Interviewer: The target is sterile alpha motif domain-containing protein 12-like, from Clupeocephala.

Target sequence: MSLPKRVSLWTMEDVFDWVKEKHPYQKSVLQLAIVKHDISGPPLLMMGEHQLERMGVKGEHLQDILLDILRLRVQEKLENINIFSGEGFYSLLLKR

Starting minibinder sequence: PTEKERLQALRRESERMIRFLSEADAELAPEGGAARPLRIKINIRRAMLESLVELISQVIALL

Co-folded model of the target and the binder:
């Protein structure tokens, strides 16, 4: 297993690997959309309900995929906060 | 704990930090320019935490 990679650095291949793991029953639809629209990590993080619908994702799967994208956004935001803060900032403040 | 419980705890912790940073910024306001670099860092961190709280709330709403 490789080290976790920042979502903002994901290539299209990384996005597809994530789709295969999380949404295997939608992998064919999502793979086509990823290739057609050049979806790497940054575009994936920006996707909402409307974008997913345009890509062919059916309504019965839409909420699950949207939820997972929102989970990725939380993960990425936490990484941004940790990098900016240098970890020591949290430690200094929590000691008080 | 469930995912929802973990996200709720993370949100509560983030909200506590937002309040702490707001108080720290207010204490630095009278010091003027000497405190400006620290106040900038505090406010960037606060804005990032506010964004995180909003994202967590969106996830919780779908759970």
């Amino acid at each position: 297993m490789s080290l976790p990679k920042r979502v903002s650095l994901w290539t299209m291949e990384d996005v597809f690997d994530w789709v295969k793991e999380k949404h295997p029953y939608q992998k064919s639809v999502l793979q086509l959309a990823i290739v057609k629209h050049d979806i790497s990590g940054p575009p994936l993080l920006m996707m909402g309900e409307h974008q997913l619908e345009r890509m062919g994702v059916k309504g019965e799967h839409l909420q699950d995929i949207l939820l997972d994208i929102l989970r990725l956004r939380v993960q990425e935001k936490l990484e941004n906060i940790n990098i900016f803060s240098g970890e020591g900032f949290y430690s200094l403040l929590l000691k008080r | 704990p469930t995912e929802k419980e973990r996200l709720q705890a993370l949100r509560r912790e983030s909200e506590r930090m937002i309040r702490f940073l707001s108080e720290a910024d207010a204490e630095l306001a009278p010091e003027g320019g000497a405190a400006r670099p620290l106040r900038i860092k505090i406010n960037i961190r606060r804005a990032m935490l506010e964004s995180l709280v909003e994202l967590i709330s969106q996830v919780i709403a779908l759970l």

Designer: All structures and binding outcomes here are computational predictions, not assay results.

Interviewer: The first candidate is Leu62Tyr, in the binder's second helix, where leucine touches target Leu67. Is it predicted to bind more strongly than the starting sequence?

Designer: No, about equally, so the start remains the parent sequence. Tyrosine keeps that contact, reaches target Leu70 and hydrogen-bonds to target Gln63, but the extra reach brings no evident benefit.

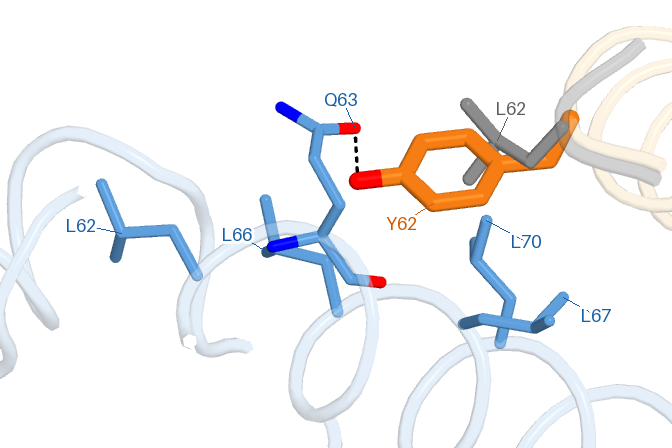
Binder Leu62Tyr, with the old side chain gray, the new one orange, and target residues including Gln63, Leu67 and Leu70 blue. Here and below, any dashes link polar atoms that lie close in one sampled model; a bond that most other predictions lack is treated as absent in the text.

Interviewer: Binder Leu55, in the same helix, lies against target Arg73, Val74 and Lys77. Does Leu55Phe enhance predicted affinity?

Designer: No, it is greatly diminished, and no reliable bound arrangement emerges. The rigid ring may be too bulky for this spot.

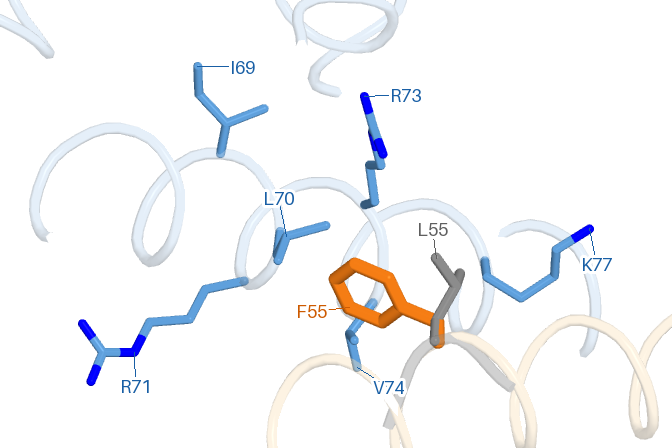
Binder Leu55Phe, laid onto the parent sequence's pose, with target Arg73, Val74 and Lys77.

Interviewer: Leu49Lys replaces a second-helix leucine that touches target Tyr90. Keep or toss?

Designer: Either, since predicted binding is about the same, and the parent sequence stays. Lysine meets target Ile81 instead, perhaps trading one contact for another of similar worth.

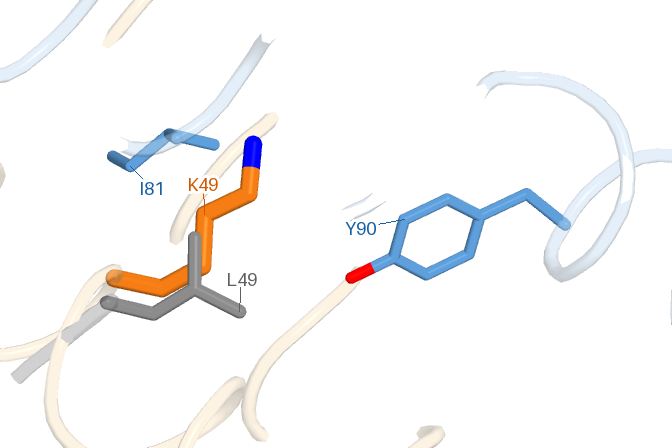
Binder Leu49Lys with target Ile81 and Tyr90.

Interviewer: Binder Leu52 sits among target Lys77, Leu78 and Ile81. Is Leu52Met a stronger binder in the predictions?

Designer: No, far weaker, with no dependable placement on the target. Methionine is also hydrophobic, so the site probably depends on leucine's shorter, branched shape.

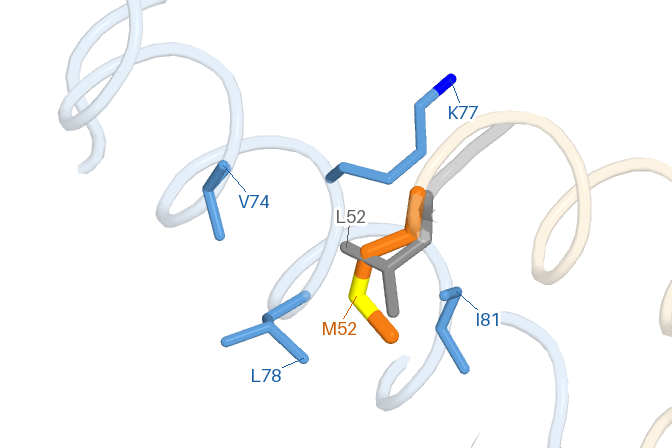
Binder Leu52Met with target Val74, Lys77, Leu78 and Ile81.

Interviewer: Earlier in that helix, binder Lys41 only grazes target Phe84. Does Lys41Val show enhanced computed affinity?

Designer: No, comparable, so lysine stays. Valine rests against target Phe84 and Phe89, though its poorer fit to a helical backbone may offset that gain.

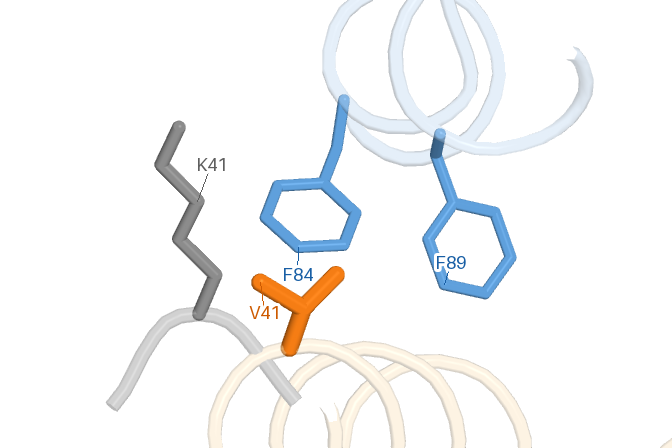
Binder Lys41Val with target Phe84 and Phe89.

Interviewer: Leu55Thr changes the binder leucine beside target Arg73, Val74 and Lys77. Keep or toss?

Designer: Keep. Predicted binding improves, and this becomes the parent sequence. Threonine touches the same residues, while binder Gln58 gains target Leu70 and binder Leu52 loses target Lys77. A small, partly polar side chain may fit better between the charged neighbors while still offering the valine a methyl group.

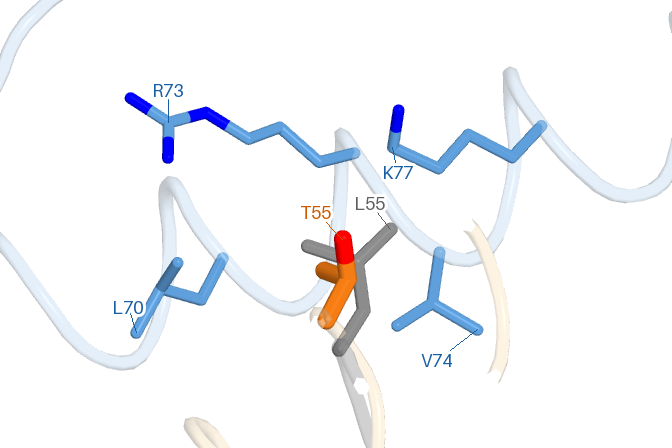
Binder Leu55Thr with target Leu70, Arg73, Val74 and Lys77.

Interviewer: In this parent sequence, binder Leu49 still touches target Tyr90. Is Leu49Lys predicted to bind more strongly here?

Designer: Yes, and it is carried forward. Lysine again meets target Ile81, and now binder Met17, Phe20 and Leu38 gain target Tyr90, Leu94 and Phe89, respectively, while binder Val59 loses target Leu67. The same substitution is neutral alongside binder Leu55, so Thr55 may let the binder settle differently.

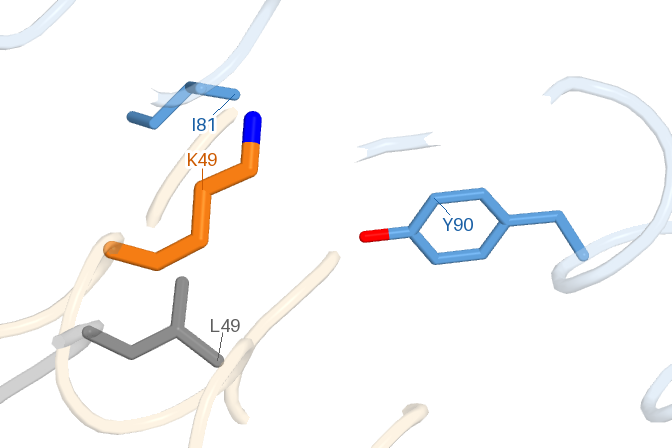
Binder Leu49Lys with target Ile81 and Tyr90.

Interviewer: Binder Ile42, in the second helix, contacts target Phe89 and Leu93. Does Ile42Arg enhance modelled affinity?

Designer: No, it is diminished. Arginine finds no lasting partner, and the contacts just gained by binder Met17, Phe20 and Leu38 disappear, although binder Lys41 and Leu52 pick up others. A charged group probably suits this hydrophobic patch poorly.

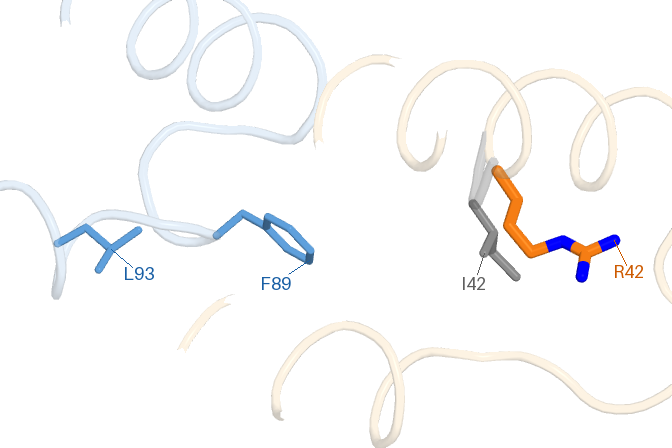
Binder Ile42Arg with target Phe89 and Leu93.

Interviewer: Leu63Tyr alters the binder's terminal residue, which sits just past the helix against target Leu67. Keep or toss?

Designer: Toss. Predicted binding worsens sharply, and the binder's position becomes uncertain. Tyrosine may be too large or polar, but there are no reliable contacts to explain the loss.

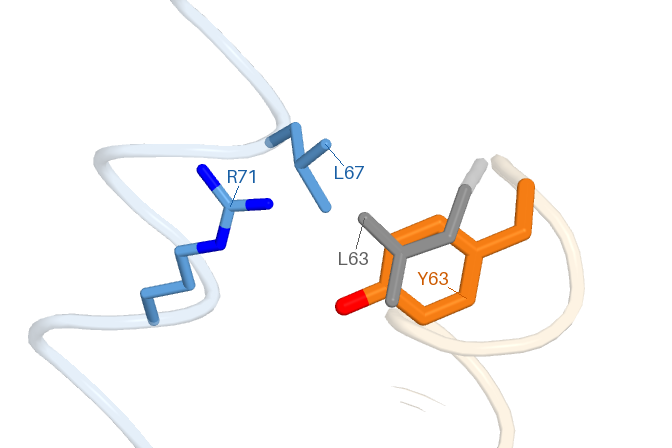
Binder Leu63Tyr with target Leu67 and Arg71.

Interviewer: Phe20, in the binder's first helix, leans on target Leu93 and Leu94. Is Phe20Tyr expected to be a stronger binder?

Designer: No, weaker. Tyrosine retains only target Leu93, and binder Leu38 loses target Phe89. The added hydroxyl may be awkward to accommodate beside the leucines, displacing the ring.

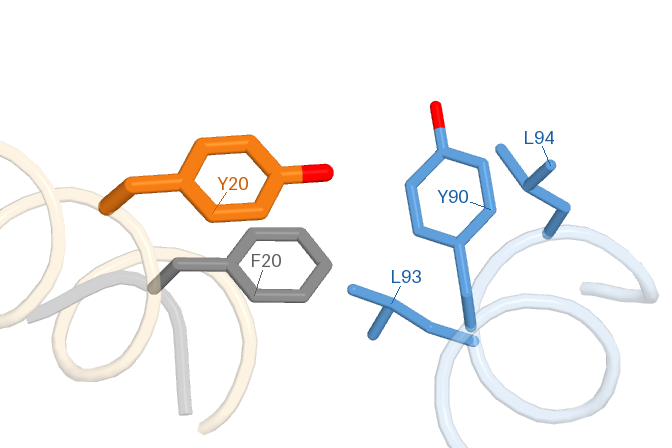
Binder Phe20Tyr with target Tyr90, Leu93 and Leu94.

Interviewer: Does Phe20Glu, replacing that same ring against target Leu93 and Leu94, enhance predicted affinity?

Designer: No, it is diminished. Glutamate makes no persistent contact, and binder Leu38 again loses target Phe89. Together, the two substitutions suggest that these target leucines prefer a fully nonpolar partner.

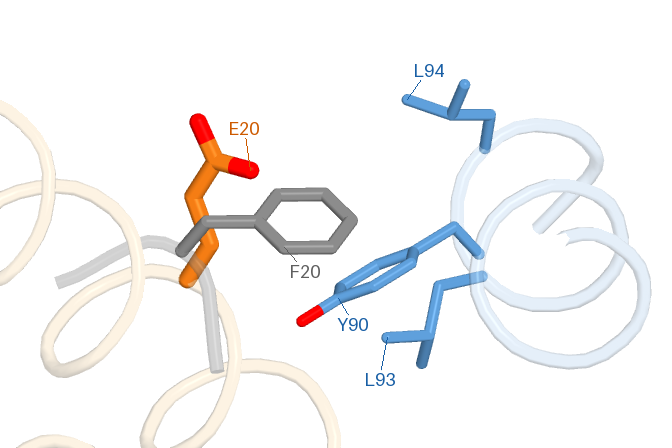
Binder Phe20Glu with target Tyr90, Leu93 and Leu94.

Interviewer: Binder Arg45, in the second helix, touches target Phe84 and Phe89 and hydrogen-bonds to the backbone of that Phe84. Arg45Leu: keep or toss?

Designer: Keep. Predicted binding improves greatly, making this the parent sequence. Leucine gives up the hydrogen bond but nestles among target Phe84, Ser85, Phe89 and Tyr90. Binder Lys41 also gains target Phe84, and binder Leu52 gains target Val74. Leucine likely fills this aromatic cluster without the cost of taking a charge out of water.

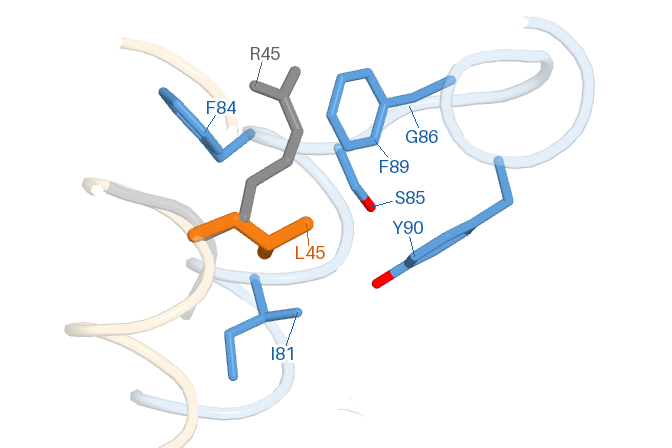
Binder Arg45Leu with target Phe84, Ser85, Phe89 and Tyr90.

Interviewer: Binder Lys41 now lies along target Phe84 and Phe89. Is Lys41Tyr predicted to bind more strongly?

Designer: No, more weakly. Tyrosine keeps both contacts and hydrogen-bonds to the backbone of target Phe84 and Ser85. However, binder Phe20 loses target Leu94, binder Leu38 loses target Leu93, and binder Glu31 loses its salt bridge to target Arg96. Fitting the ring locally may pull the binder away elsewhere.

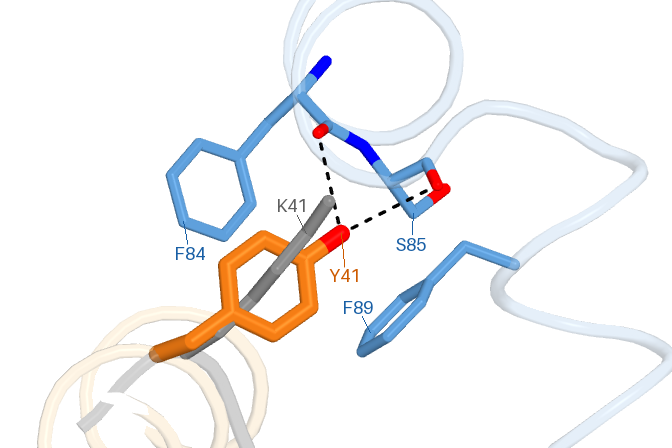
Binder Lys41Tyr with target Phe84, Ser85 and Phe89.

Interviewer: Binder Lys49 rests on target Ile81. Does Lys49Ala show enhanced computed affinity?

Designer: No, diminished. Alanine scarcely reaches that isoleucine, and binder Glu31, Leu38 and Leu45 lose target Arg96, Leu93 and Tyr90, respectively. Lysine's long hydrocarbon stem probably provides support that a methyl group cannot.

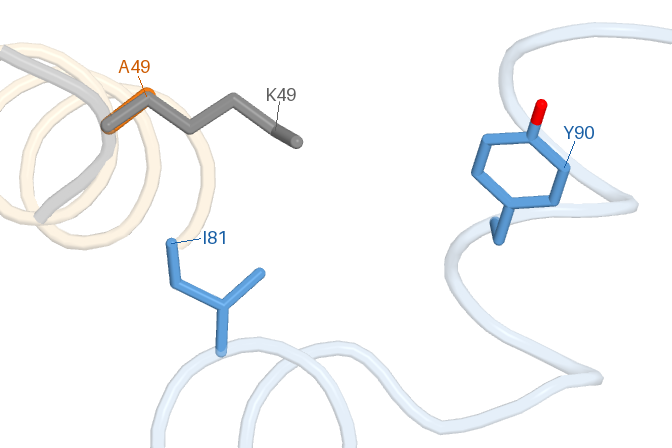
Binder Lys49Ala with target Ile81 and Tyr90.

Interviewer: Leu28Ala shortens a first-helix residue that just brushes target Arg96. Keep or toss?

Designer: Either. Predicted binding is essentially unaffected, and the parent sequence retains leucine. Alanine has no consistent target contact, but there is apparently little to lose here.

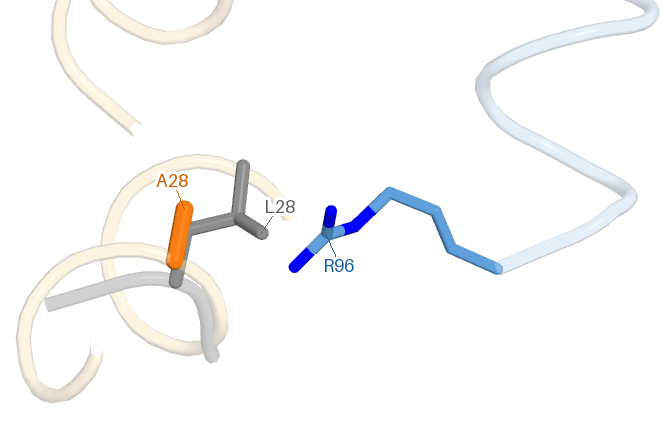
Binder Leu28Ala with target Arg96.

Interviewer: Binder Met48, midway along the second helix, spans target Asn80, Ile81 and Phe84. Is Met48Phe a stronger binder as modelled?

Designer: No, far weaker. The ring contacts target Ile81 and Phe84 but misses Asn80. It may be too wide and rigid for a surface that flexible methionine can follow.

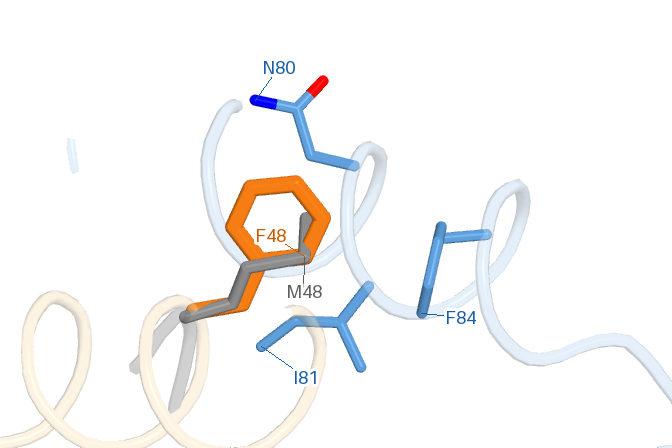
Binder Met48Phe with target Asn80, Ile81 and Phe84.

Interviewer: Near the start of that helix, binder Leu38 touches target Phe89, Leu93 and Arg96. Does Leu38Gln enhance predicted affinity?

Designer: No, it is comparable, and leucine stays. Glutamine holds no stable contact, and the salt bridge from binder Glu31 to target Arg96 disappears. The contacts don't explain why this costs so little.

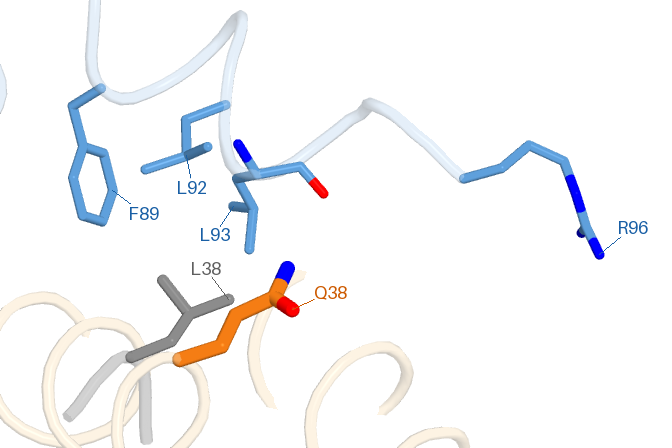
Binder Leu38Gln with target Phe89, Leu93 and Arg96.

Interviewer: Met48Leu replaces the binder methionine lying across target Asn80, Ile81 and Phe84. Keep or toss?

Designer: Toss, because predicted binding worsens. Like phenylalanine, leucine keeps target Ile81 and Phe84 and loses Asn80, though the penalty is smaller. Both outcomes suggest that methionine's slender reach matters.

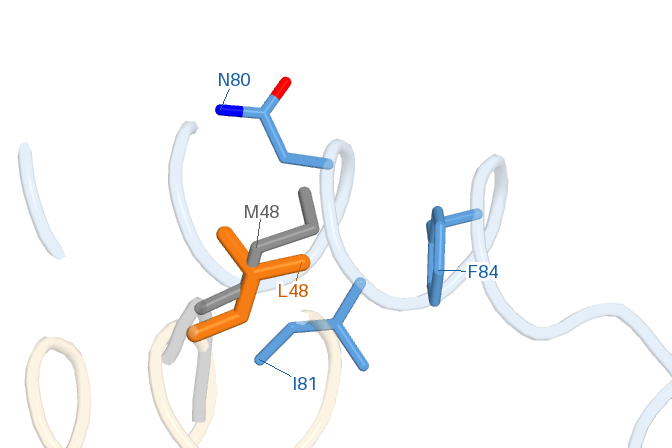
Binder Met48Leu with target Asn80, Ile81 and Phe84.

Interviewer: Which candidate ranks best overall?

Designer: The one carrying Arg45Leu/Leu49Lys/Leu55Thr. It is predicted to bind far better than the start, with a confidently modelled interface.

Its sequence is: PTEKERLQALRRESERMIRFLSEADAELAPEGGAARPLRIKINILRAMKESLVETISQVIALL

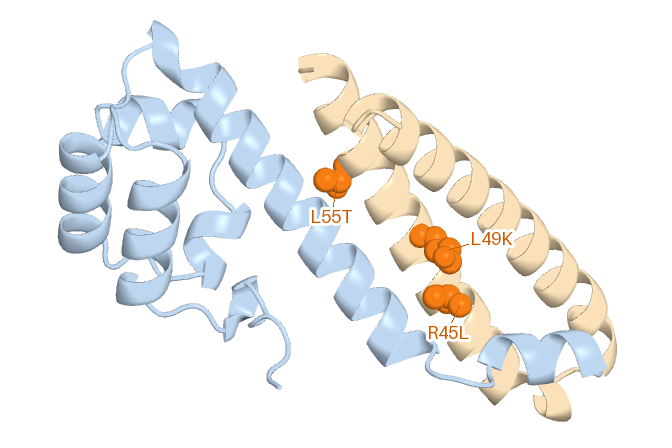
The whole final complex, with the target pale blue, the binder pale orange and the Arg45Leu/Leu49Lys/Leu55Thr side chains as orange spheres.

Interviewer: What does this target want from a binder?

Designer: The predictions favor a helix that lays closely fitting, mostly nonpolar side chains along the target's helical surface. At its center, binder position 45 favors leucine against target Phe84, Phe89 and Tyr90, position 48 flexible methionine across target Asn80, Ile81 and Phe84, and position 52 leucine against target Val74, Leu78 and Ile81. Small threonine suits binder position 55. With that in place, long lysine suits position 49.

Toward the ends, they favor nonpolar binder Phe20 and Ile42 near target Leu93, and binder Leu63 against target Leu67. Binder positions 28, 38 and 62 each tolerate the one alternative considered.

They disfavor aromatic replacements at binder positions 41, 48, 55 and 63, charged ones at 20 and 42, and alanine at 49. Even conservative changes such as Phe20Tyr, Met48Leu and Leu52Met lower predicted binding, so a side chain's exact shape appears to matter alongside its general chemistry.